# A nanobody against a stress responsive A/B barrel domain

The target is a stress responsive A/B barrel domain protein from [Eubacterium] brachy. The site spans two helical stretches and their adjoining loops, and the binder is a 126-residue nanobody, numbered sequentially along its chain.

Target sequence: MLEHIVMWQMNDDLENVEIVKNLIKERVEALDGVVPDVRKIEVMKDMAETSTHDIAIFVHVEDEKALERYLRHEAHVEVSEKFIKPYTKNRVCIDFKIKPSGNRFYNQ

Starting binder: DVQLVESGGGLVQAGGSLRVSCAASGRTSIIFSMGWFRQAPGKEREFVAAIDLVYGSIYYADSVKGRFTISRDSAKNTVYLQMNSLKPEDTAVYYCAATTGPFESDTIRASEFAYWGQGTQVTVSS

Computed backbone of the complex, before any changes:
Amino acid sequence: MLEHIVMWQMNDDLENVEIVKNLIKERVEALDGVVPDVRKIEVMKDMAETSTHDIAIFVHVEDEKALERYLRHEAHVEVSEKFIKPYTKNRVCIDFKIKPSGNRFYNQ
Amino acid sequence: DVQLVESGGGLVQAGGSLRVSCAASGRTSIIFSMGWFRQAPGKEREFVAAIDLVYGSIYYADSVKGRFTISRDSAKNTVYLQMNSLKPEDTAVYYCAATTGPFESDTIRASEFAYWGQGTQVTVSS
Repeated sequence: MLEHIVMWQMNDDLENVEIVKNLIKERVEALDGVVPDVRKIEVMKDMAETSTHDIAIFVHVEDEKALERYLRHEAHVEVSEKFIKPYTKNRVCIDFKIKPSGNRFYNQ
Repeated sequence: DVQLVESGGGLVQAGGSLRVSCAASGRTSIIFSMGWFRQAPGKEREFVAAIDLVYGSIYYADSVKGRFTISRDSAKNTVYLQMNSLKPEDTAVYYCAATTGPFESDTIRASEFAYWGQGTQVTVSS
């Protein structure tokens, strides 16, 4: 299984950044059950003061082909274009292999 | 879900002022913008004013610019429409409405609003 993590900073000129962060969480997590390749999806938006980034998306998919289908899926593209790209900057991404259970800390 | 409740409508003489309010409740954390439409008898519902809660951008229909002011109280999830220099042609039912995403174009249309209030009657006598 593959874990896909993307993080952004929010744009500096937003009057109410929390509205956008809430909408991103709702719309991204709603992709579960809409995009077949998504095995798990979660948005983290409540960051500690030590955080360099403001919002993160965590996705579990079967493999790299499943990740490609997820990224190109029309539902994902719509959320990205309407709610993410216009309000975010400094995107960073990591993709790494995990066990089928999704557990990173106990490799049994 | 989201519930919108208008208040403050009534009867006022031409040249007078009136303030209408819209209180949002329920899933208010997903509201992107709030605004006002109005509908006079026998006419189509028309855009009046809106406020984008993300950037704070404010929009007015040409027919109300300089006379009407939209504002909000974010602590109360409430939007206000201050209507000054009222004319008989402002007589209508005023509807509060909300979006859950950005506007699709520079022309604000009723079809973009997912949630609507019940409306409040504003009557301007000559």

Target I19, V20, L23, F83 and Y87 form a largely hydrophobic patch, bordered by acidic E15 and E26 and basic R27 and K82. All structures and binding outcomes here come from prediction, with nothing measured in an assay. Each variant is built on the best design so far, the incumbent, and compared with it.

## CDR1 and CDR3 against the helices

G101V adds a branched side chain in CDR3, where the glycine just grazes target F83. Its predicted binding is weaker than the incumbent's. The model cannot place this variant reliably; valine may fit the space or the loop's backbone poorly.

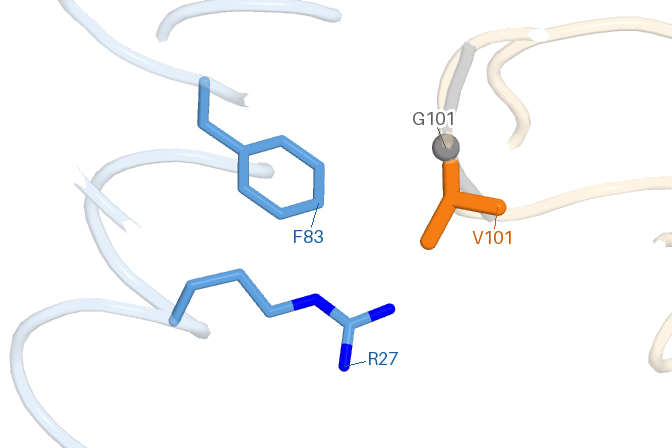
G101V near target R27 and F83, with the old side chain gray, the new one orange and target residues blue. Each close-up shows one of several predicted models, with close polar atoms joined by dashes; the description keeps to bonds found in a majority of the models.

F32I replaces the CDR1 ring that rests on target L23 and Y87. The prediction is a probable impairment. No convincing binding mode emerges, suggesting that hydrophobicity alone is not enough here.

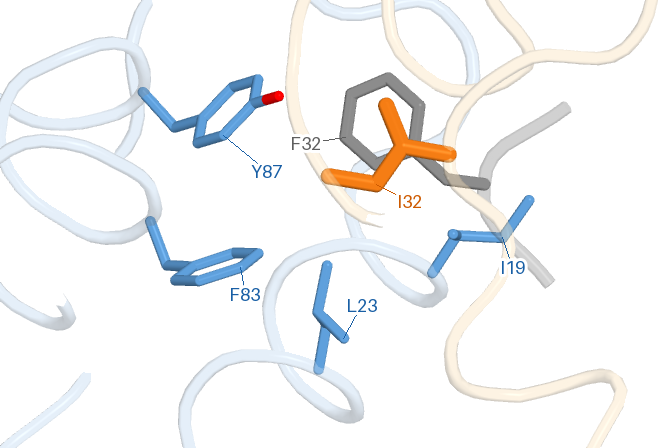
F32I with target I19, L23, F83 and Y87.

F32L puts leucine in place of that same ring against L23 and Y87. The model flags a possible affinity loss. The pose is again uncertain, and I infer that neither aliphatic shape reproduces the broad, flat face of phenylalanine.

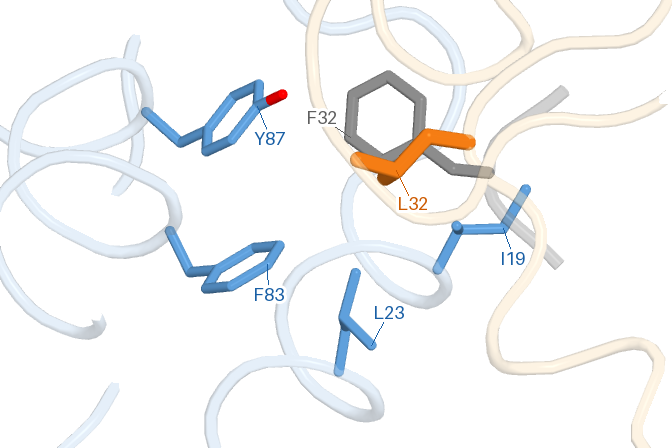
F32L with target I19, L23, F83 and Y87.

S29A removes the hydroxyl from a CDR1 serine lying against target N22. The change is predicted to be affinity-neutral. Alanine keeps the contact, so the hydroxyl seems dispensable, and the incumbent stays.

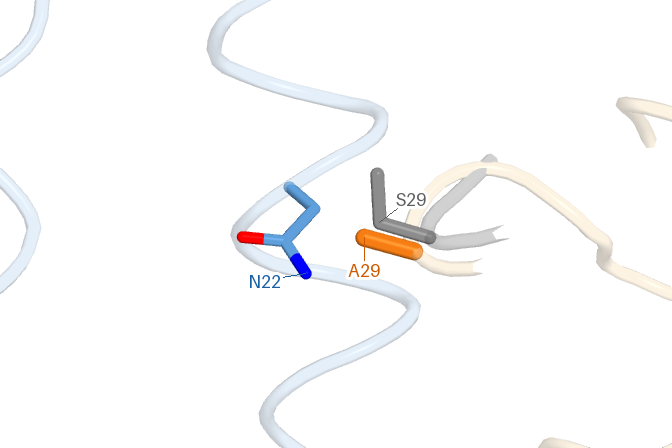
S29A beside target N22.

P102E exchanges the CDR3 proline that sits on target F83 for an acid. This variant is computed to bind more weakly. Its placement is unreliable, but losing a rigid, nonpolar ring beside an aromatic residue is a plausible cost.

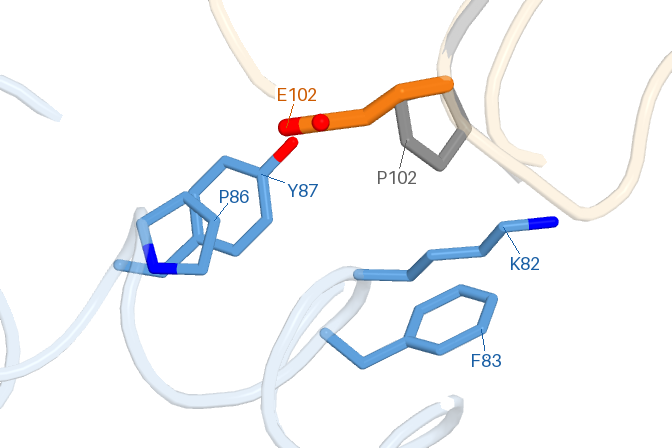
P102E laid onto the earlier design's pose, with target K82, F83, P86 and Y87.

F32Y and P102L together alter the binder's contacts with target L23 and Y87 and with F83, respectively. The model points to a probable impairment. It finds no dependable pose, and the two mutations' effects cannot be separated.

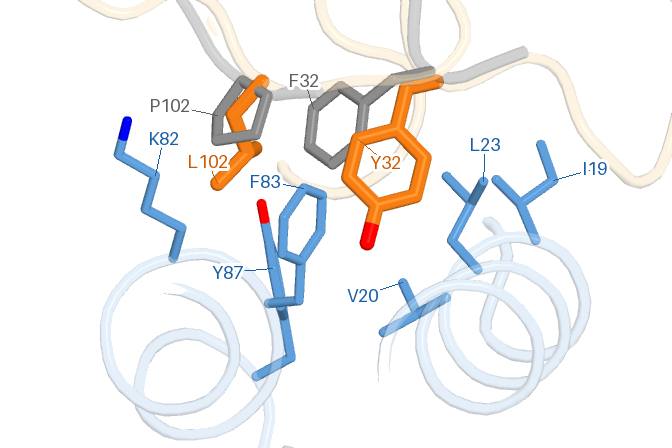
F32Y and P102L with target V20, L23, F83 and Y87.

## CDR2 and the flanking polar contacts

Y55T shrinks a CDR2 tyrosine that leans on target D13, L14 and Y87. The prediction flags a large possible affinity gain, and this variant becomes the incumbent. Threonine only brushes L14, E15 and Y87, and binder L53 loosens its contact with target I19. The contacts do not explain the gain, though a bulky ring may have kept the loop from seating well.

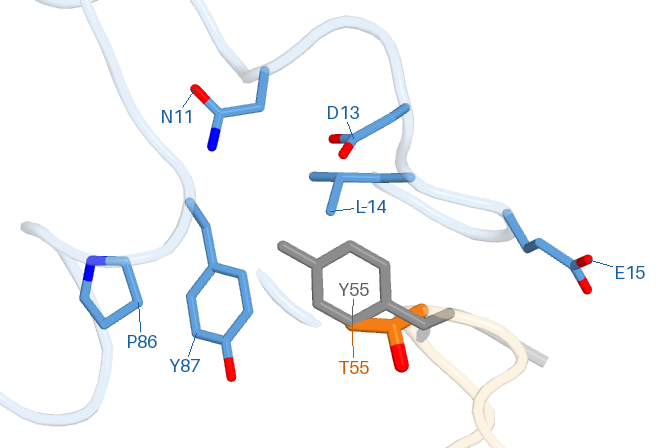
Y55T with target D13, L14, E15 and Y87.

E104S removes the CDR3 glutamate that forms a salt bridge with target K82. This is predicted to be affinity-neutral, and is not kept. Serine makes no lasting contact with the target, so the bridge apparently adds little, as is common for exposed ion pairs.

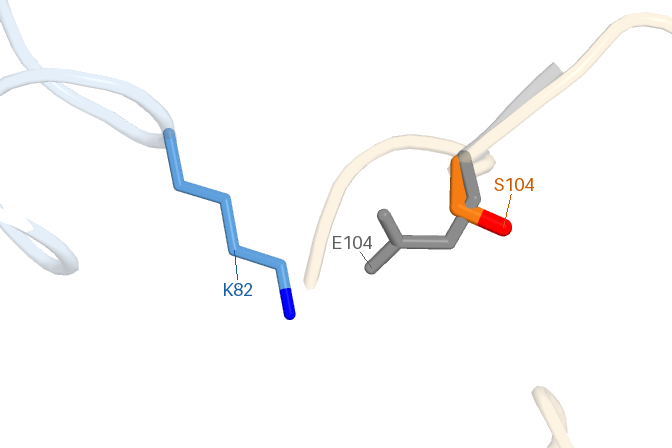
E104S near target K82.

T100I replaces a CDR3 threonine that hydrogen-bonds to target R27 through both backbone and side chain. Modelled binding is weaker than the incumbent's. Only the backbone bond survives, which suggests that the hydroxyl is a useful partner for the arginine.

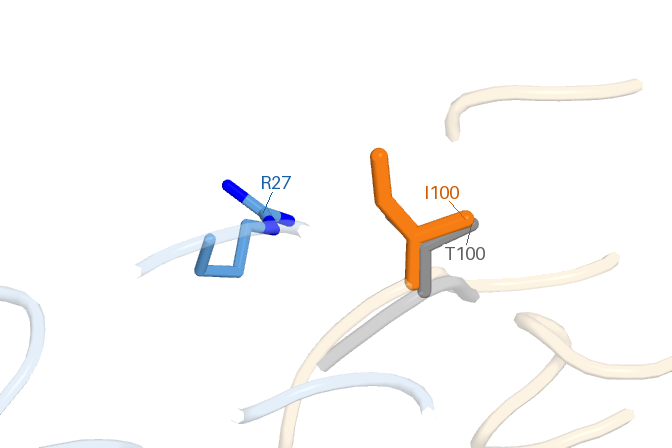
T100I beside target R27.

L53V shortens a CDR2 leucine that now only skims target E15, N16 and I19. The computed result is a probable impairment, and a large one. Valine actually sits more firmly against I19, so the contacts offer no explanation; branching next to the backbone might distort the loop.

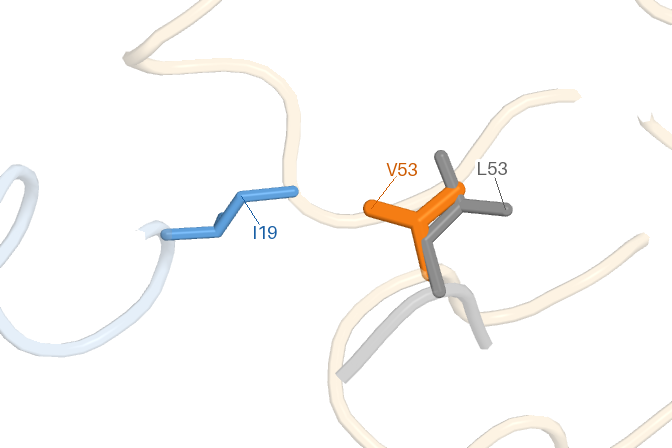
L53V beside target I19.

S29K puts a long, basic side chain where the binder's serine lightly meets target I19 and N22. The model signals a possible affinity loss. Lysine makes the same faint contacts, leaving the cause unclear, though its charge or length may be unwelcome.

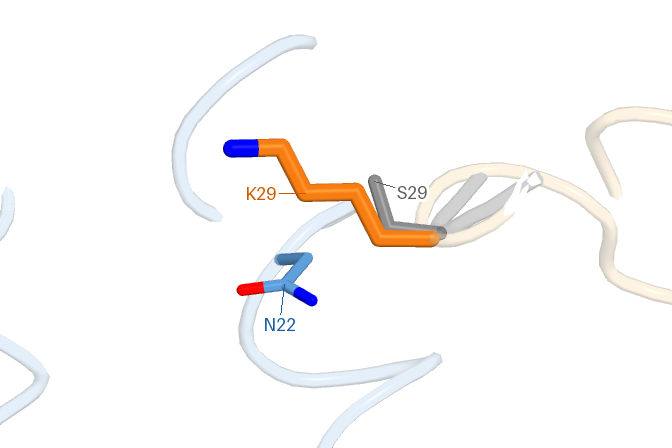
S29K beside target N22.

## The hydrophobic patch and its surroundings

G101L places leucine at the binder glycine that grazes target F83. This is predicted to be an affinity-reducing change. Leucine does settle against F83, but binder T100 loses its backbone bond to target R27, and binder E104 its bridge to K82. Hydrophobic bulk here seems to disturb the polar contacts without making up for them.

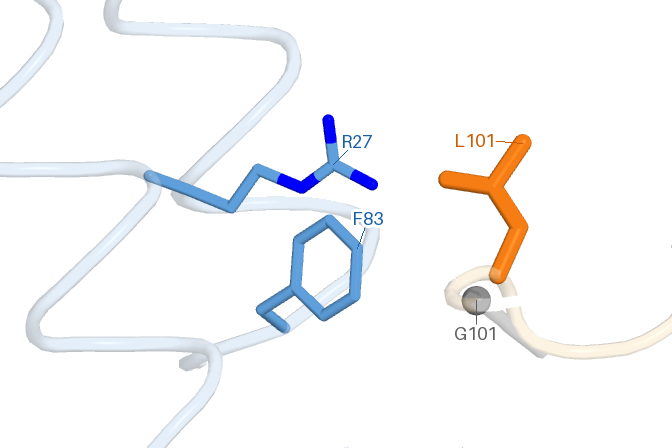
G101L with target R27 and F83.

F32Y comes with L53G in the next variant. Binder F32 lies against target L23, F83 and Y87 in the incumbent, while L53 skims E15, N16 and I19. Predicted binding is weaker. Tyrosine hydrogen-bonds to Y87 and stays against L23 but leaves F83, glycine brushes N16 and I19, and binder I30 shifts from target L23 to E26. CDR1 may be slipping off the patch, but neither mutation can be singled out.

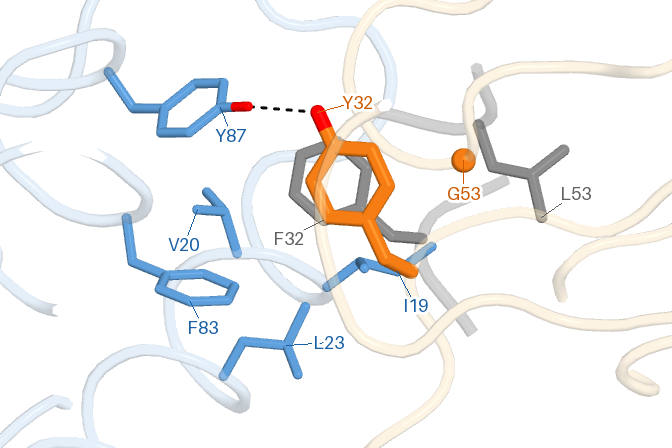
F32Y and L53G with target I19, V20, L23, F83 and Y87.

S57R changes a CDR2 serine with no persistent target contact. The prediction is a probable wash, so serine stays. Arginine finds no partner either, presumably because the position lies too far from the site.

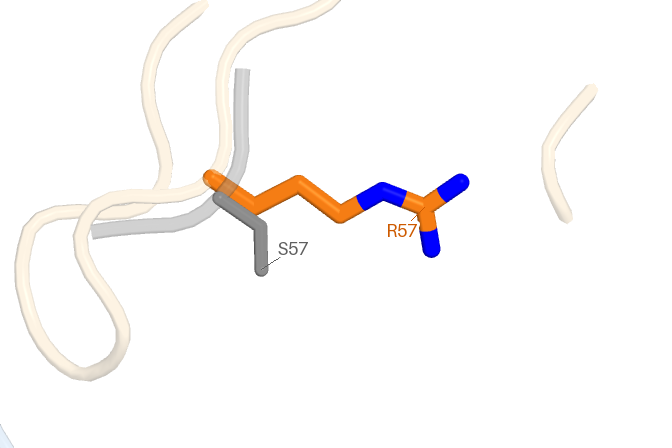
S57R, with no target residue close enough to be drawn.

## The rim of the site

I31T and G101D change two binder residues that make only glancing contacts, with target I19 and F83 respectively. The model flags a possible affinity gain, and both are carried forward. T31 still just grazes I19, while D101 forms salt bridges with target R27 and K82; T100's backbone bond and E104's bridge disappear. In CDR1, S29 gains a backbone hydrogen bond to target N22, I30 meets N22, and F32 reaches V20. A short acid between two basic residues is an attractive explanation, but neither mutation is tested alone.

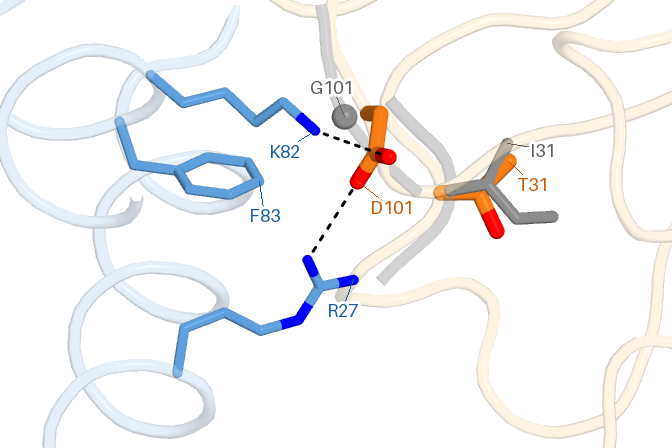
G101D and I31T, with target R27, K82 and F83.

S29D introduces an acid at the binder serine whose backbone now bonds to target N22. The change is predicted to enhance affinity, and it joins the incumbent. Aspartate keeps that bond and adds no new contact, so the reason is not evident. A preference for negative charge would fit the results with alanine and lysine, although those come from earlier incumbents.

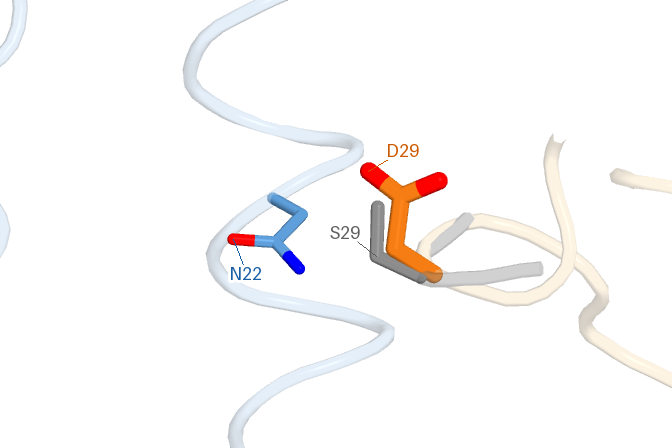
S29D beside target N22.

T55R lengthens the CDR2 threonine that brushes target D13, L14, E15 and Y87. Its computed binding is weaker than the incumbent's. Arginine hydrogen-bonds to the backbone of target P86 and lies against Y87. As with tyrosine, a larger residue touches more yet fares worse, which suggests that this position suits something small.

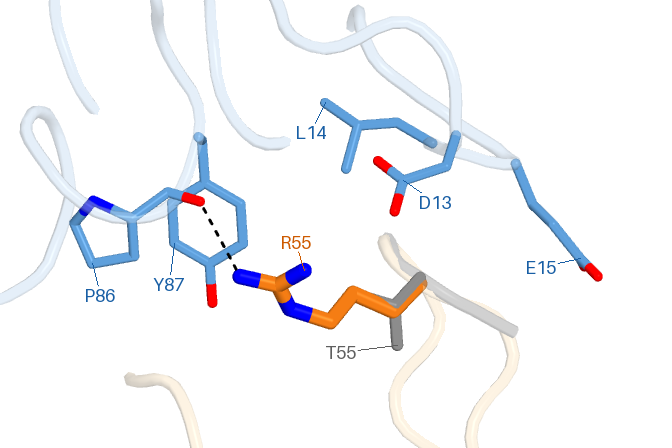
T55R with target D13, L14, E15, P86 and Y87.

P102R replaces the binder proline resting on target F83. The prediction is a probable impairment of large size. Arginine lies against target P86 and Y87 instead, and although binder E104 regains its bridge to K82, F32 loses V20. As with glutamate, a flexible, charged residue seems a poor substitute for the compact ring.

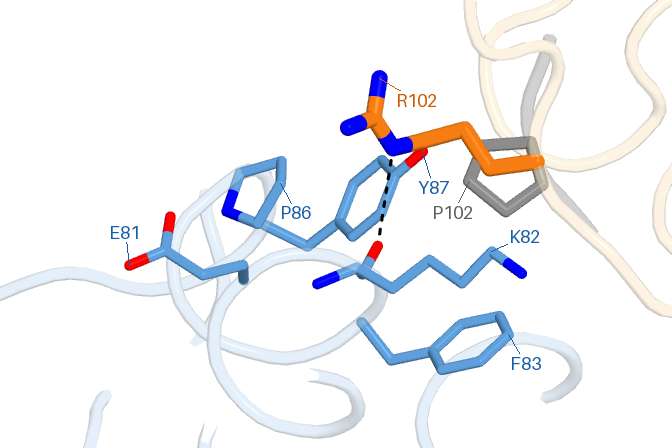
P102R with target K82, F83, P86 and Y87.

## The assembled interface

The best design overall carries S29D, I31T, Y55T and G101D. It is predicted to bind far better than the starting nanobody, and its interface is modelled with confidence.

Final binder: DVQLVESGGGLVQAGGSLRVSCAASGRTDITFSMGWFRQAPGKEREFVAAIDLVTGSIYYADSVKGRFTISRDSAKNTVYLQMNSLKPEDTAVYYCAATTDPFESDTIRASEFAYWGQGTQVTVSS

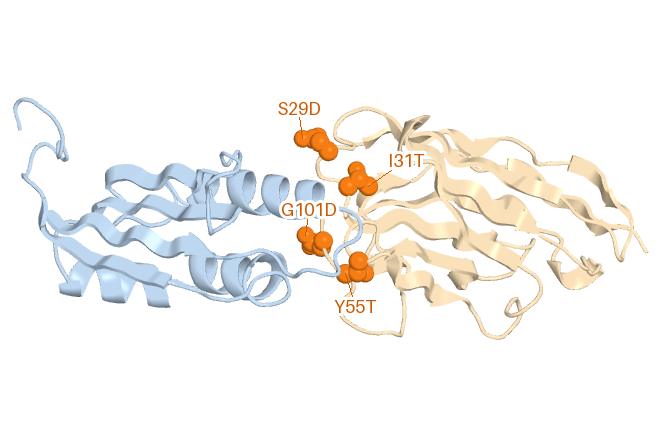
The whole final complex, with the target pale blue, the binder pale orange and side chains that differ from the start as orange spheres.

## What this target wants

The predictions favor a nonpolar core. Binder F32 covers target V20, L23, F83 and Y87, I30 lies against N22 and L23, and P102 rests on F83. Binder V54 meets I19, V20 and Y87 while its backbone pairs with that of E15 and N16. Phenylalanine at 32 and proline at 102 outperform every variant that replaces them; I30 and V54 are never varied.

Around that core, the models favor complementary charges and short polar side chains. Binder D101 bridges target R27 and K82, though its benefit is seen only alongside T31, and T100 hydrogen-bonds to target R27. The binder's own R27 and R72, both untested, pair with target E26 and E15. Aspartate is preferred at binder position 29, leucine at 53 and a small threonine at 55, while the mutations at 57 and 104 make little difference.

The predictions argue against aliphatic replacements at 32, hydrophobic residues at 100 or 101, lysine at 29, valine at 53, bulk at 55 and charge at 102. An added contact is no guarantee of stronger predicted binding here, and the largest computed gain from a single mutation comes from making a side chain smaller.